Swaps in an antibody Fv against an MbtH-like domain-containing protein

The target is an MbtH-like domain-containing protein, or a domain of it: MSDSEDSETIFRVVVNHEEQYSIWPATRDLPLGWRAEGTEGTRAACLQHIEKVWTDMRPLSLRQAMDGQGGQ

The starting Fv, with heavy (HC) and light (LC) chains each numbered sequentially: VH: EVKLVESGGGLVQPGGSLRLACATSGFESLISTMSWVRQPPGKALEWLGFIVLGPSLGTTEYSASVKGRFTISRDNSQSSLYLQMNTLRAEDSATYYCAREGFGGGKAFEYWGQGTLVTVSA VL: DIVMTQSPSSLAVSAGEKVTMNCKSSQSLLYSKNGKNYLAWYQQKPGQSPKLLIYWASTRASGVPDRFTGSGSGTDFALTISSVQAEDLAVYYCKQDYVLDTFGGGTKLEIK

The two are predicted to dock like this:
């Protein structure tokens, strides 16, 4: 385990139920409340991916409240 | 405008501890990383570790040279970042910088503080 | 761990001359999924903090003069200054950010 892990640190993109994003080391168990989004890569590539896909940074619950209030 | 200001450097004896701070401003709730980098006098730059900045998950990673001795953390507002240095050695003497990737991440260390000097001496 | 080797360790040139300095990594920095090389160049003038010049091997950072050119791919990279100026007196560092981050040992540029 340690020899293959010592070669490189690979990250995965993680997302929570509020559609907020972060990165997490691919070799560690996912933190509570976060799931794998499906993208893996270098730190930089994961951050660049998040920049492309996370276009509304408001938490999901806030977005739904505002859209329901703003008349759909 | 983005600003980074390090503080907390000084003289410390071997085996001692020191906590450095990086005051940050001009950053939004963008996903990015903040790194600590050091430079012994007259020597090359050395990366120490990073912390992810963003809404809730502050993932950290460290260089092998400091893993287990140094800890990076942030306050709840993310306006201050910290480097806790324990079990200090003479070879830890350096100017310590905080540095941040450009907005959106992945664009190398675009922002740097002025550095704070740490001297470990008996 | 990725080892970064810079050469030469120092050089001196006259103003207006062309300078090329090299950076070699112990493994490829090319990320096949996006075609980018995760290699950056930093300039550190005496008594100052480092300044980003180049990222992704060849992309100039904002405000960097076009006389600075990054090139190379995989394991071999170069920084070229097409017409050196007096203010270019500095140490130049390459840094990989493919697997965490590693700086090279630096190349010191002096102006005769």
């Amino acid at each position: 385990m340690s020899d293959s892990e010592d070669s490189e640190t690979i990250f995965r993109v993680v997302v929570n139920h509020e559609e907020q994003y972060s990165i997490w080391p691919a070799t560690r168990d996912l933190p509570l409340g976060w799931r794998a989004e499906g993208t893996e890569g270098t730190r930089a590539a994961c951050l660049q991916h998040i920049e492309k896909v996370w276009t509304d940074m408001r938490p999901l619950s806030l977005r739904q409240a505002m859209d329901g209030q703003g008349g759909q | 405008e983005v600003k980074l200001v390090e503080s907390g450097g000084g003289l410390v004896q071997p085996g001692g501890s020191l906590r450095l701070a990086c005051a940050t401003s001009g950053f939004e709730s963008l996903i990015s990383t903040m790194s600590w980098v050091r430079q012994p006098p007259g020597k090359a730059l050395e990366w120490l570790g990073f912390i992810v900045l963003g809404p809730s998950l502050g993932t950290t990673e460290y260089s092998a040279s400091v893993k287990g001795r140094f800890t990076i953390s942030r306050d709840n507002s993310q306006s201050s970042l910290y480097l806790q240095m324990n079990t200090l050695r003479a070879e830890d003497s350096a100017t310590y910088y905080c540095a941040r990737e450009g907005f959106g991440g992945g664009k190398a260390f675009e922002y740097w503080g002025q550095g704070t000097l740490v001297t470990v001496s008996a | 761990d990725i080892v970064m080797t810079q050469s030469p360790s120092s050089l001196a040139v006259s103003a207006g001359e062309k300078v090329t300095m090299n950076c070699k990594s112990s493994q490829s920095l090319l990320y096949s999924k996006n075609g980018k090389n995760y290699l950056a160049w930093y300039q550190q003038k005496p008594g100052q903090s480092p300044k980003l010049l180049i990222y992704w091997a060849s992309t100039r950072a904002s405000g960097v003069p076009d006389r600075f050119t990054g090139s190379g791919s995989g394991t071999d990279f170069a920084l070229t200054i097409s017409s050196v100026q007096a203010e270019d007196l500095a140490v130049y560092y390459c840094k990989q950010d493919y697997v965490l981050d590693t700086f090279g040992g630096g190349t010191k540029l002096e102006i005769k």

Every structure and binding outcome here is a computational prediction, not a measurement.

It seems that HC G105R, placed in the starting design (the reference until a mutant beats it), is highly unfavorable to predicted binding. In CDR-H3, the backbone of HC Gly105 hydrogen-bonds to the target's Gln48, whereas the mutant cannot be placed reliably on the target. There may be no room for arginine so close to this helix.

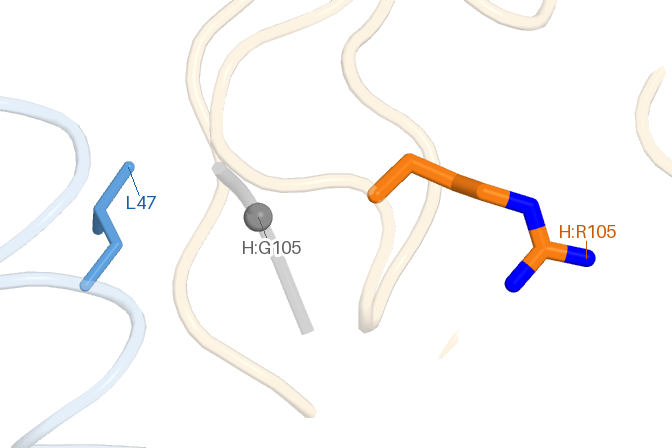
HC G105R overlaid on the reference pose near target Leu47, with the old residue gray, the new one orange and the target blue. Here and below, any dashes link polar atoms that lie close in one sampled model; the text follows the consensus of the predictions, so the two can differ.

With HC L57F, the predicted affinity falls. In CDR-H2, HC Leu57 rests against target Ser22, Trp24 and Trp34 and makes a backbone hydrogen bond to Ser22. Phenylalanine keeps the packing and reaches target Pro31, but the bond goes, and HC Thr59 comes off Trp24. The ring probably unsettles the loop's fit along the target strand.

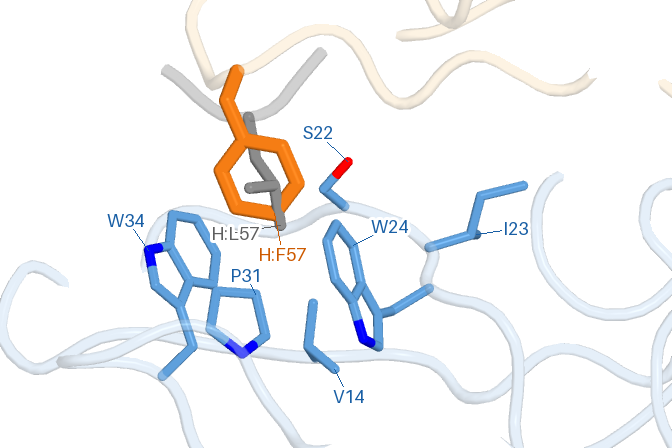
HC L57F among target Ser22, Trp24, Pro31 and Trp34.

With HC L57P, the binder is expected to grip the target worse. Proline, which has no backbone NH, touches target Trp24 and Pro31 but lets go of Ser22 and Trp34. HC Pro55 picks up Trp34, while HC Thr59 again leaves Trp24. The lost Ser22 bond is a likely cost.

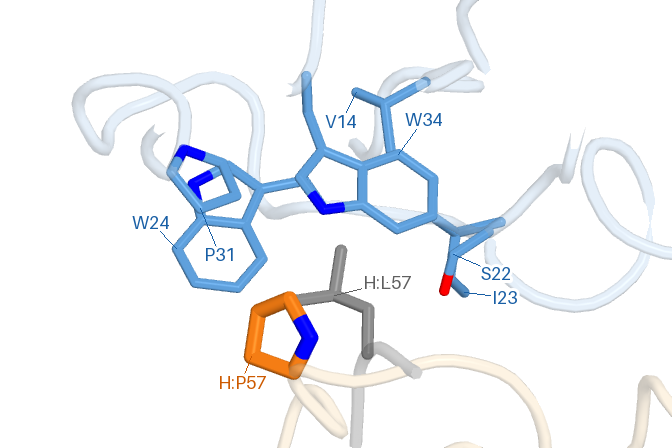
HC L57P beside target Ser22, Trp24, Pro31 and Trp34.

Together, HC I31L, HC P55L and LC D101Q seem unfavorable to modelled binding. HC Ile31 covers target Leu47 and Ile50, but leucine reaches only Ile50. HC position 55 trades packing on target Trp54 for a glancing contact with Gln20. Neutral LC Gln101 gives up the salt bridge to target Arg43, although LC Asp97 forms one instead. Any of these losses could be responsible.

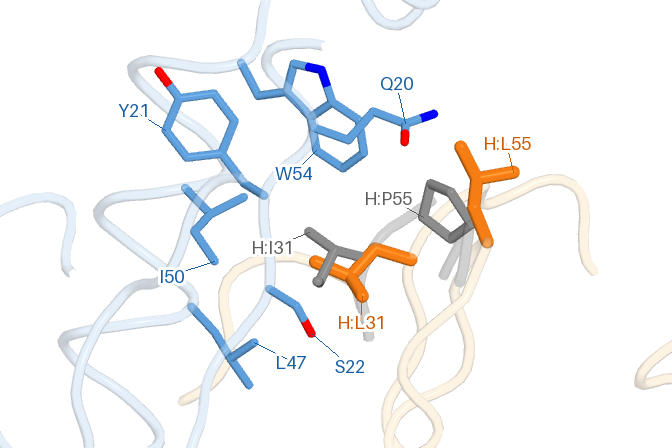
HC I31L and P55L with target Gln20, Leu47, Ile50 and Trp54.

With LC Y31H, the computed affinity falls sharply. In CDR-L1, LC Tyr31 lies across target Gly41, Thr42 and Ala45 and hydrogen-bonds to the backbone of Glu40. The mutant has no dependable binding mode. Histidine's smaller, more polar ring may cover this shallow patch poorly.

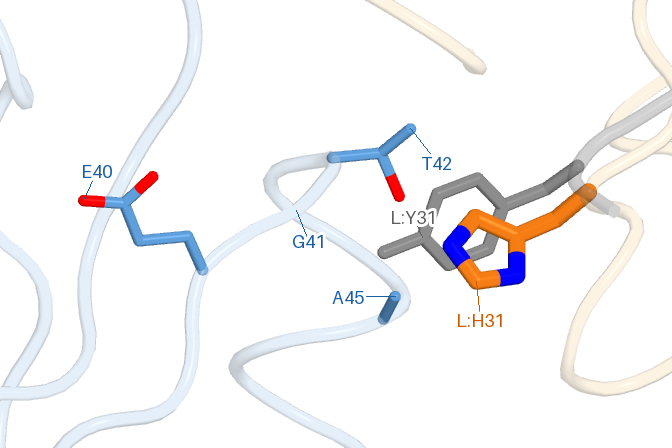
LC Y31H overlaid on the reference pose beside target Glu40, Gly41, Thr42 and Ala45.

With HC G104A, LC Y31K and LC V99P, the binder is predicted to grip much worse. In the reference, HC Gly104 skims target Leu47, Gln48 and Glu51, and LC Val99 leans on target Glu8. No convincing complex emerges. Losing the LC Tyr31 ring is one suspect, though the other swaps restrict backbone freedom in two more loops.

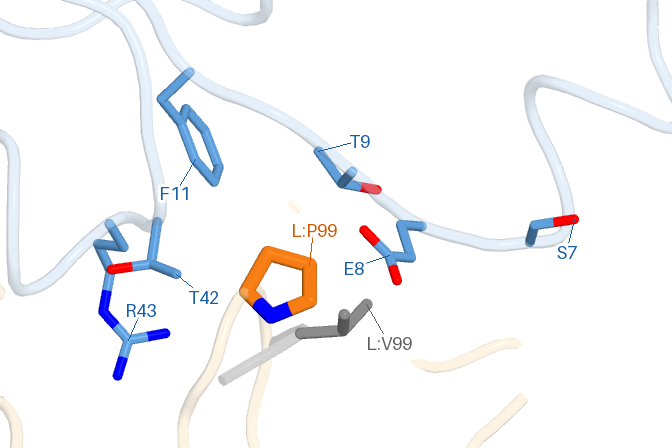
LC V99P overlaid on the reference pose near target Glu8, Phe11 and Thr42.

It seems that HC I31V, HC E101Q and LC Y98F are jointly very unfavorable to predicted binding. They shorten the side chain on target Leu47 and Ile50, neutralize a salt-bridge partner of Arg43, and take a hydroxyl from the ring on Glu8 and Thr42. The mutant's placement is uncertain. The lost charge is a plausible cause, but is not tested alone.

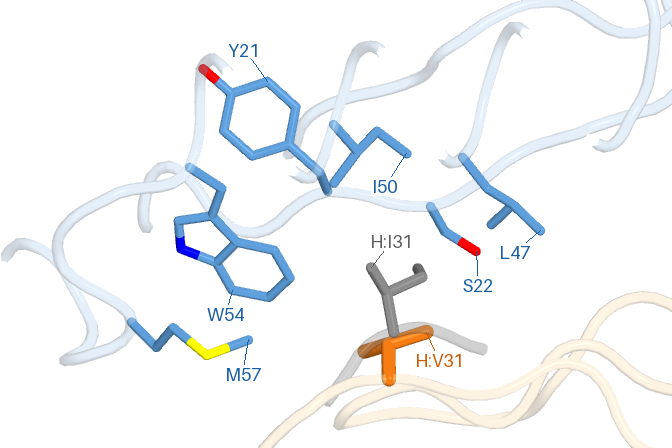
HC I31V overlaid on the reference pose near target Leu47, Ile50 and Trp54.

With HC T59S, the modelled affinity drops. HC Thr59 hydrogen-bonds to the backbone of target Ile23 and sits against Trp24. Serine keeps the Trp24 contact but loses the bond, and a new contact between LC Val99 and target Thr9 does not compensate. Threonine's methyl group probably helps aim its hydroxyl at the strand.

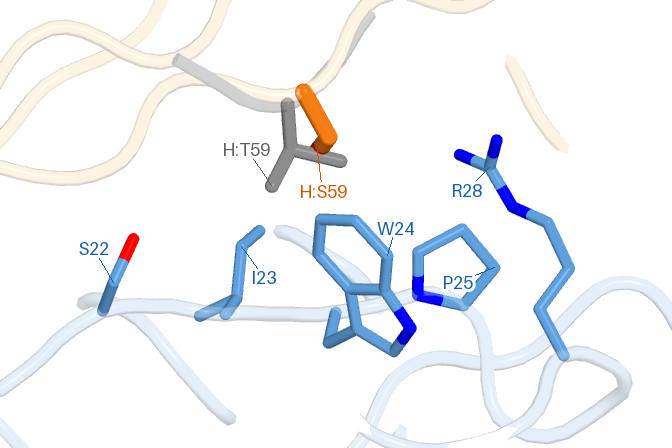
HC T59S beside target Ile23, Trp24 and Pro25.

With HC L57Y, HC G104R and LC Q27T, the predicted grip is far weaker. HC Leu57 is well engaged on the target strand, whereas HC Gly104 only grazes the target helix and LC Gln27 only grazes target Glu8. The mutant finds no clear pose. Crowding at either HC position could explain this.

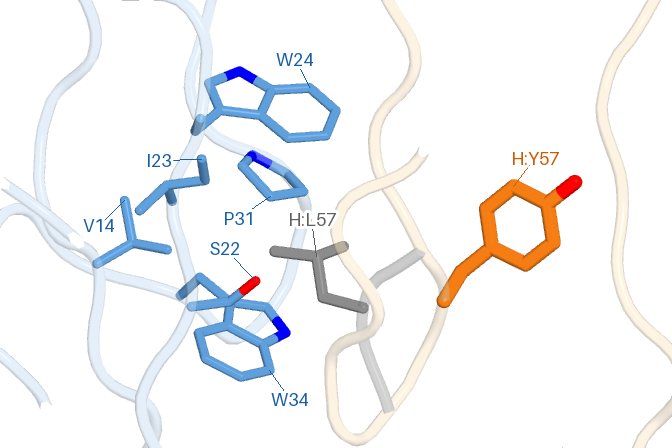
HC L57Y overlaid on the reference pose among target Ser22, Trp24 and Trp34.

The combination of HC T59R, LC Y31V and LC Y98E appears strongly unfavorable to computed binding. It removes the hydroxyl that bonds to target Ile23 and both rings that touch Thr42, and may bring a negative charge near Glu8. With no trustworthy structure for the mutant, these effects cannot be separated.

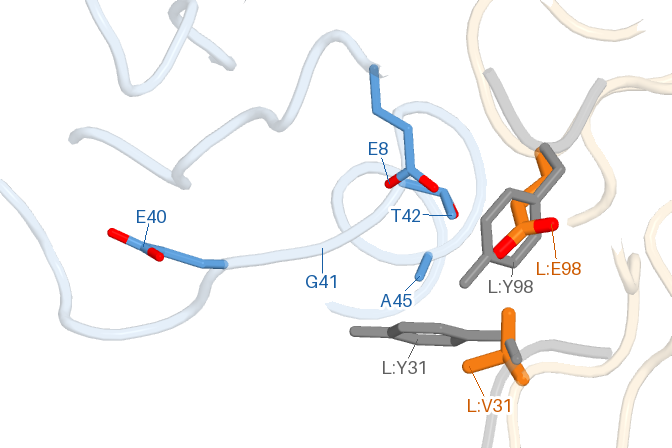
LC Y31V and Y98E overlaid on the reference pose near target Glu8, Gly41, Thr42 and Ala45.

With HC L57V, the expected affinity falls. Valine still meets target Trp24 and Trp34, but both the packing and the backbone bond to Ser22 disappear, as does HC Thr59's contact with Trp24. Phenylalanine, proline and valine all lose that bond, which suggests that leucine's particular shape seats the loop.

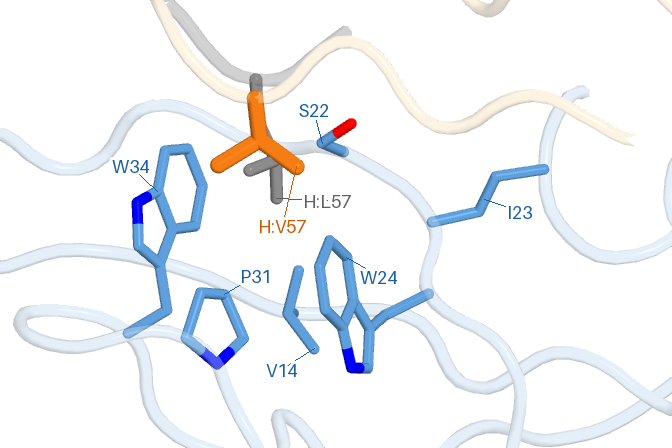
HC L57V among target Ser22, Trp24 and Trp34.

With HC L30K, the binder is predicted to grip the target better, and this mutant becomes the reference. In CDR-H1, HC Leu30 only brushes target Met57, whereas lysine lies against Glu51. A long, positive side chain plausibly suits that acidic neighbor, although no salt bridge is seen. Elsewhere, HC Glu61 gains contact with target Pro25, LC Tyr31 reaches Glu8, and LC Tyr38 hydrogen-bonds to Thr42.

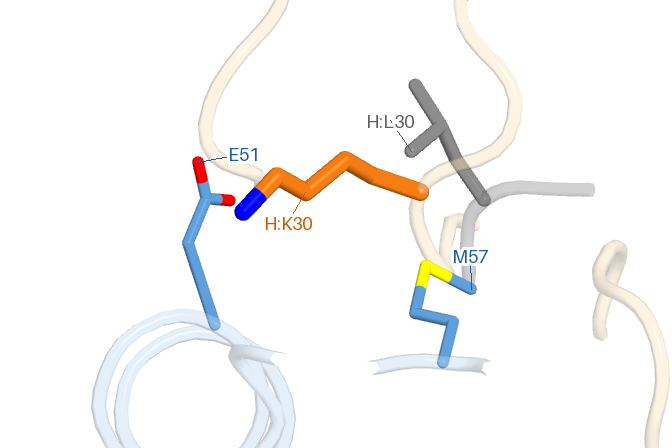
HC L30K with target Glu51 and Met57.

It seems that HC F50M, V52Y and P55W, placed in the new reference, are highly unfavorable to predicted binding. The original residues cover target Phe11 and Arg43, Ile23, and Trp54 and Met57, respectively. In the mutant the binder shifts: HC Met50 and HC Trp55 make no lasting contact, and HC Tyr52 lands on target Leu47. Hydrogen bonds from HC Ser56 to target Tyr21 and from LC Tyr38 to Thr42 also go. The reshaped CDR-H2 probably no longer fits its site.

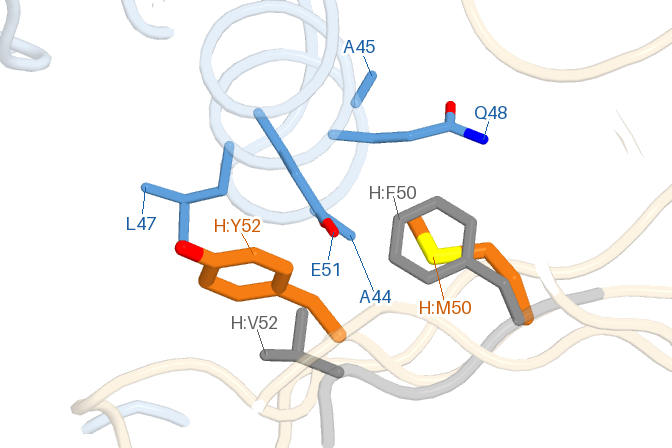
HC F50M and V52Y, with the old binder overlaid on the new pose, near target Ala44, Leu47 and Gln48.

With HC F50D, the computed affinity falls steeply. HC Phe50 packs against target Phe11 and Arg43, and without it the complex is poorly defined. Although aspartate might seem a partner for arginine, the site apparently needs a broad nonpolar surface, and a buried carboxylate would be costly.

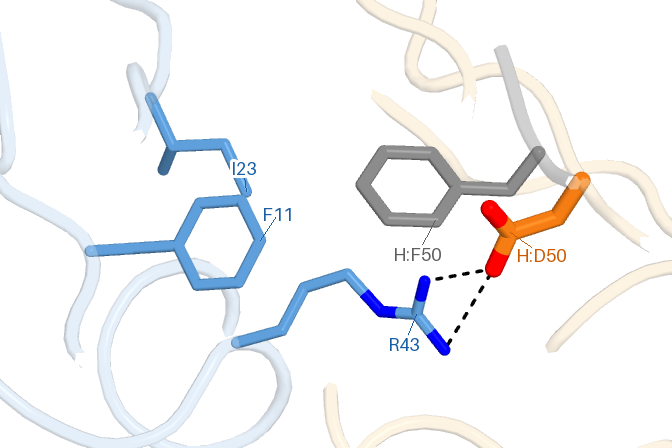
HC F50D beside target Phe11, Ile23 and Arg43.

With HC T33Y, HC L57E and LC Y31L, the modelled grip is much poorer. The swaps add bulk where threonine lightly touches target Arg43 and Leu47, put a charge where leucine meets Trp24 and Trp34, and remove the ring over Gly41, Thr42 and Ala45. No reliable pose results, and each swap could contribute.

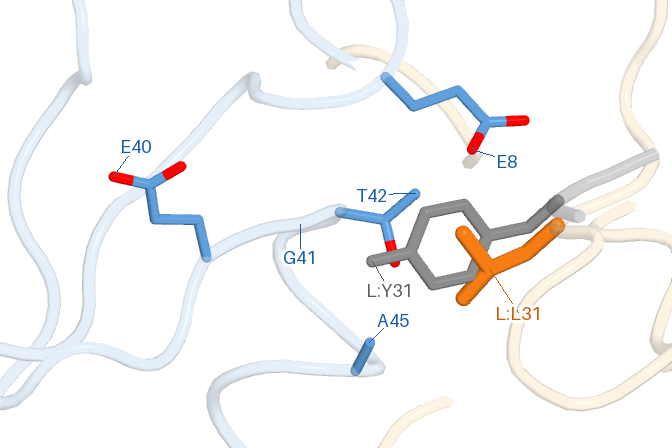
LC Y31L overlaid on the reference pose near target Glu8, Gly41, Thr42 and Ala45.

Taken together, HC K30E, P55L and G106S seem very unfavorable to predicted binding. In the reference these positions meet target Glu51, Trp54 and Met57, and, faintly, Ala44. The mutant has no settled position on the target. Repulsion between HC Glu30 and target Glu51 would fit the gain with lysine, but the other swaps may matter as much.

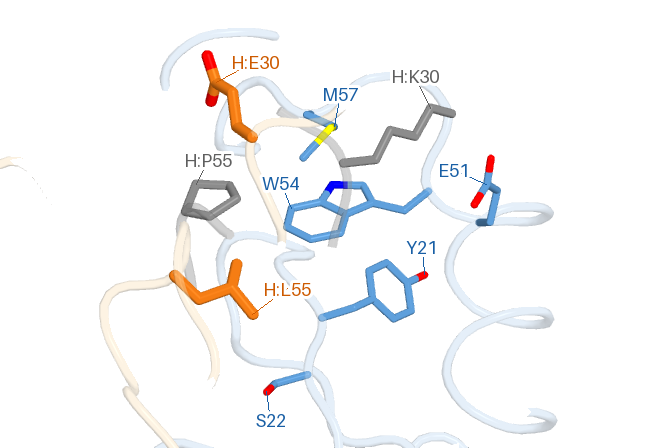
HC K30E and P55L overlaid on the reference pose near target Glu51, Trp54 and Met57.

With HC S56G, HC K107G and LC Y31F, the predicted affinity rises, and this mutant becomes the reference. HC Gly56 retains only light contacts, giving up serine's packing on target Gln20 and Trp34 and its bond to the Tyr21 backbone. HC Gly107 brushes target Arg43 and Ala44, where lysine had no stable contact. LC Phe31 loses the bond to target Glu40 but still covers Glu8, Gly41, Thr42 and Ala45, suggesting that the ring matters more than the hydroxyl. HC Lys30 gains hydrogen bonds to target Glu51 and the Trp54 backbone, while HC Leu57 stops packing on Ser22 and LC Tyr38 leaves Ala44. Removing a positive charge near Arg43 may help, but no swap can be credited alone.

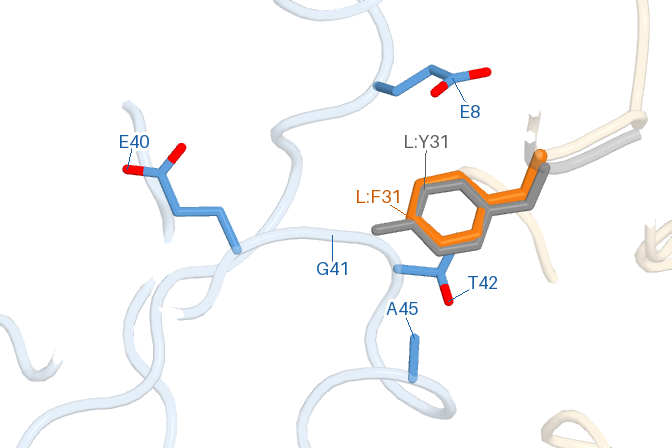
LC Y31F beside target Glu8, Glu40, Gly41, Thr42 and Ala45.

With HC I31V, LC Y38F and LC Y98N, the binder is expected to grip far worse. HC Val31 keeps target Leu47 and Ile50 and adds Trp54, but HC positions 30 and 31 both lose hydrogen bonds to Glu51. LC Phe38 cannot hydrogen-bond to target Thr42 and touches Ala44 instead. LC Asn98 keeps Thr42 but loses Ile10. HC Leu57 regains its packing on target Ser22, yet the combined losses probably outweigh this.

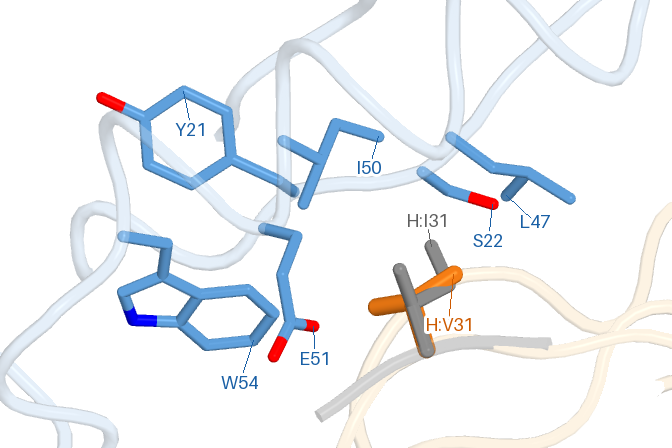
HC I31V near target Leu47, Ile50, Glu51 and Trp54.

The best design carries HC L30K, S56G and K107G with LC Y31F, and is predicted to bind far better than the start, through a confidently modelled interface: VH: EVKLVESGGGLVQPGGSLRLACATSGFESKISTMSWVRQPPGKALEWLGFIVLGPGLGTTEYSASVKGRFTISRDNSQSSLYLQMNTLRAEDSATYYCAREGFGGGGAFEYWGQGTLVTVSA VL: DIVMTQSPSSLAVSAGEKVTMNCKSSQSLLFSKNGKNYLAWYQQKPGQSPKLLIYWASTRASGVPDRFTGSGSGTDFALTISSVQAEDLAVYYCKQDYVLDTFGGGTKLEIK

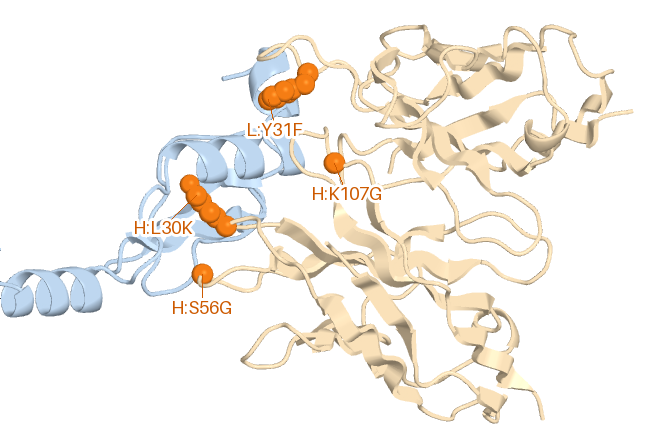
The final complex, with the target pale blue, the binder pale orange and the changed side chains as orange spheres.

Along the target's Ser22 to Pro25 strand, the predictions favor HC Leu57 and HC Thr59, which combine hydrogen bonds with packing on Trp24. Around target Arg43, they favor aromatic HC Phe50, and the best design keeps acidic HC Glu101 and LC Asp101 as salt-bridge partners. Near target Glu51 they prefer lysine to leucine at HC 30, and over Gly41, Thr42 and Ala45 they favor phenylalanine or tyrosine at LC 31.

Less directly, since they change only in combinations, the predictions support HC Ile31 on target Leu47 and Ile50, compact HC Val52 and Pro55 on Ile23 and Trp54, tyrosines at LC 38 and 98 around Thr42, and glycines at HC 56 and 107. They argue against a large side chain at HC 105, a negative charge at HC 50, a small or polar replacement for the LC 31 ring, and even conservative swaps at HC 57 and 59.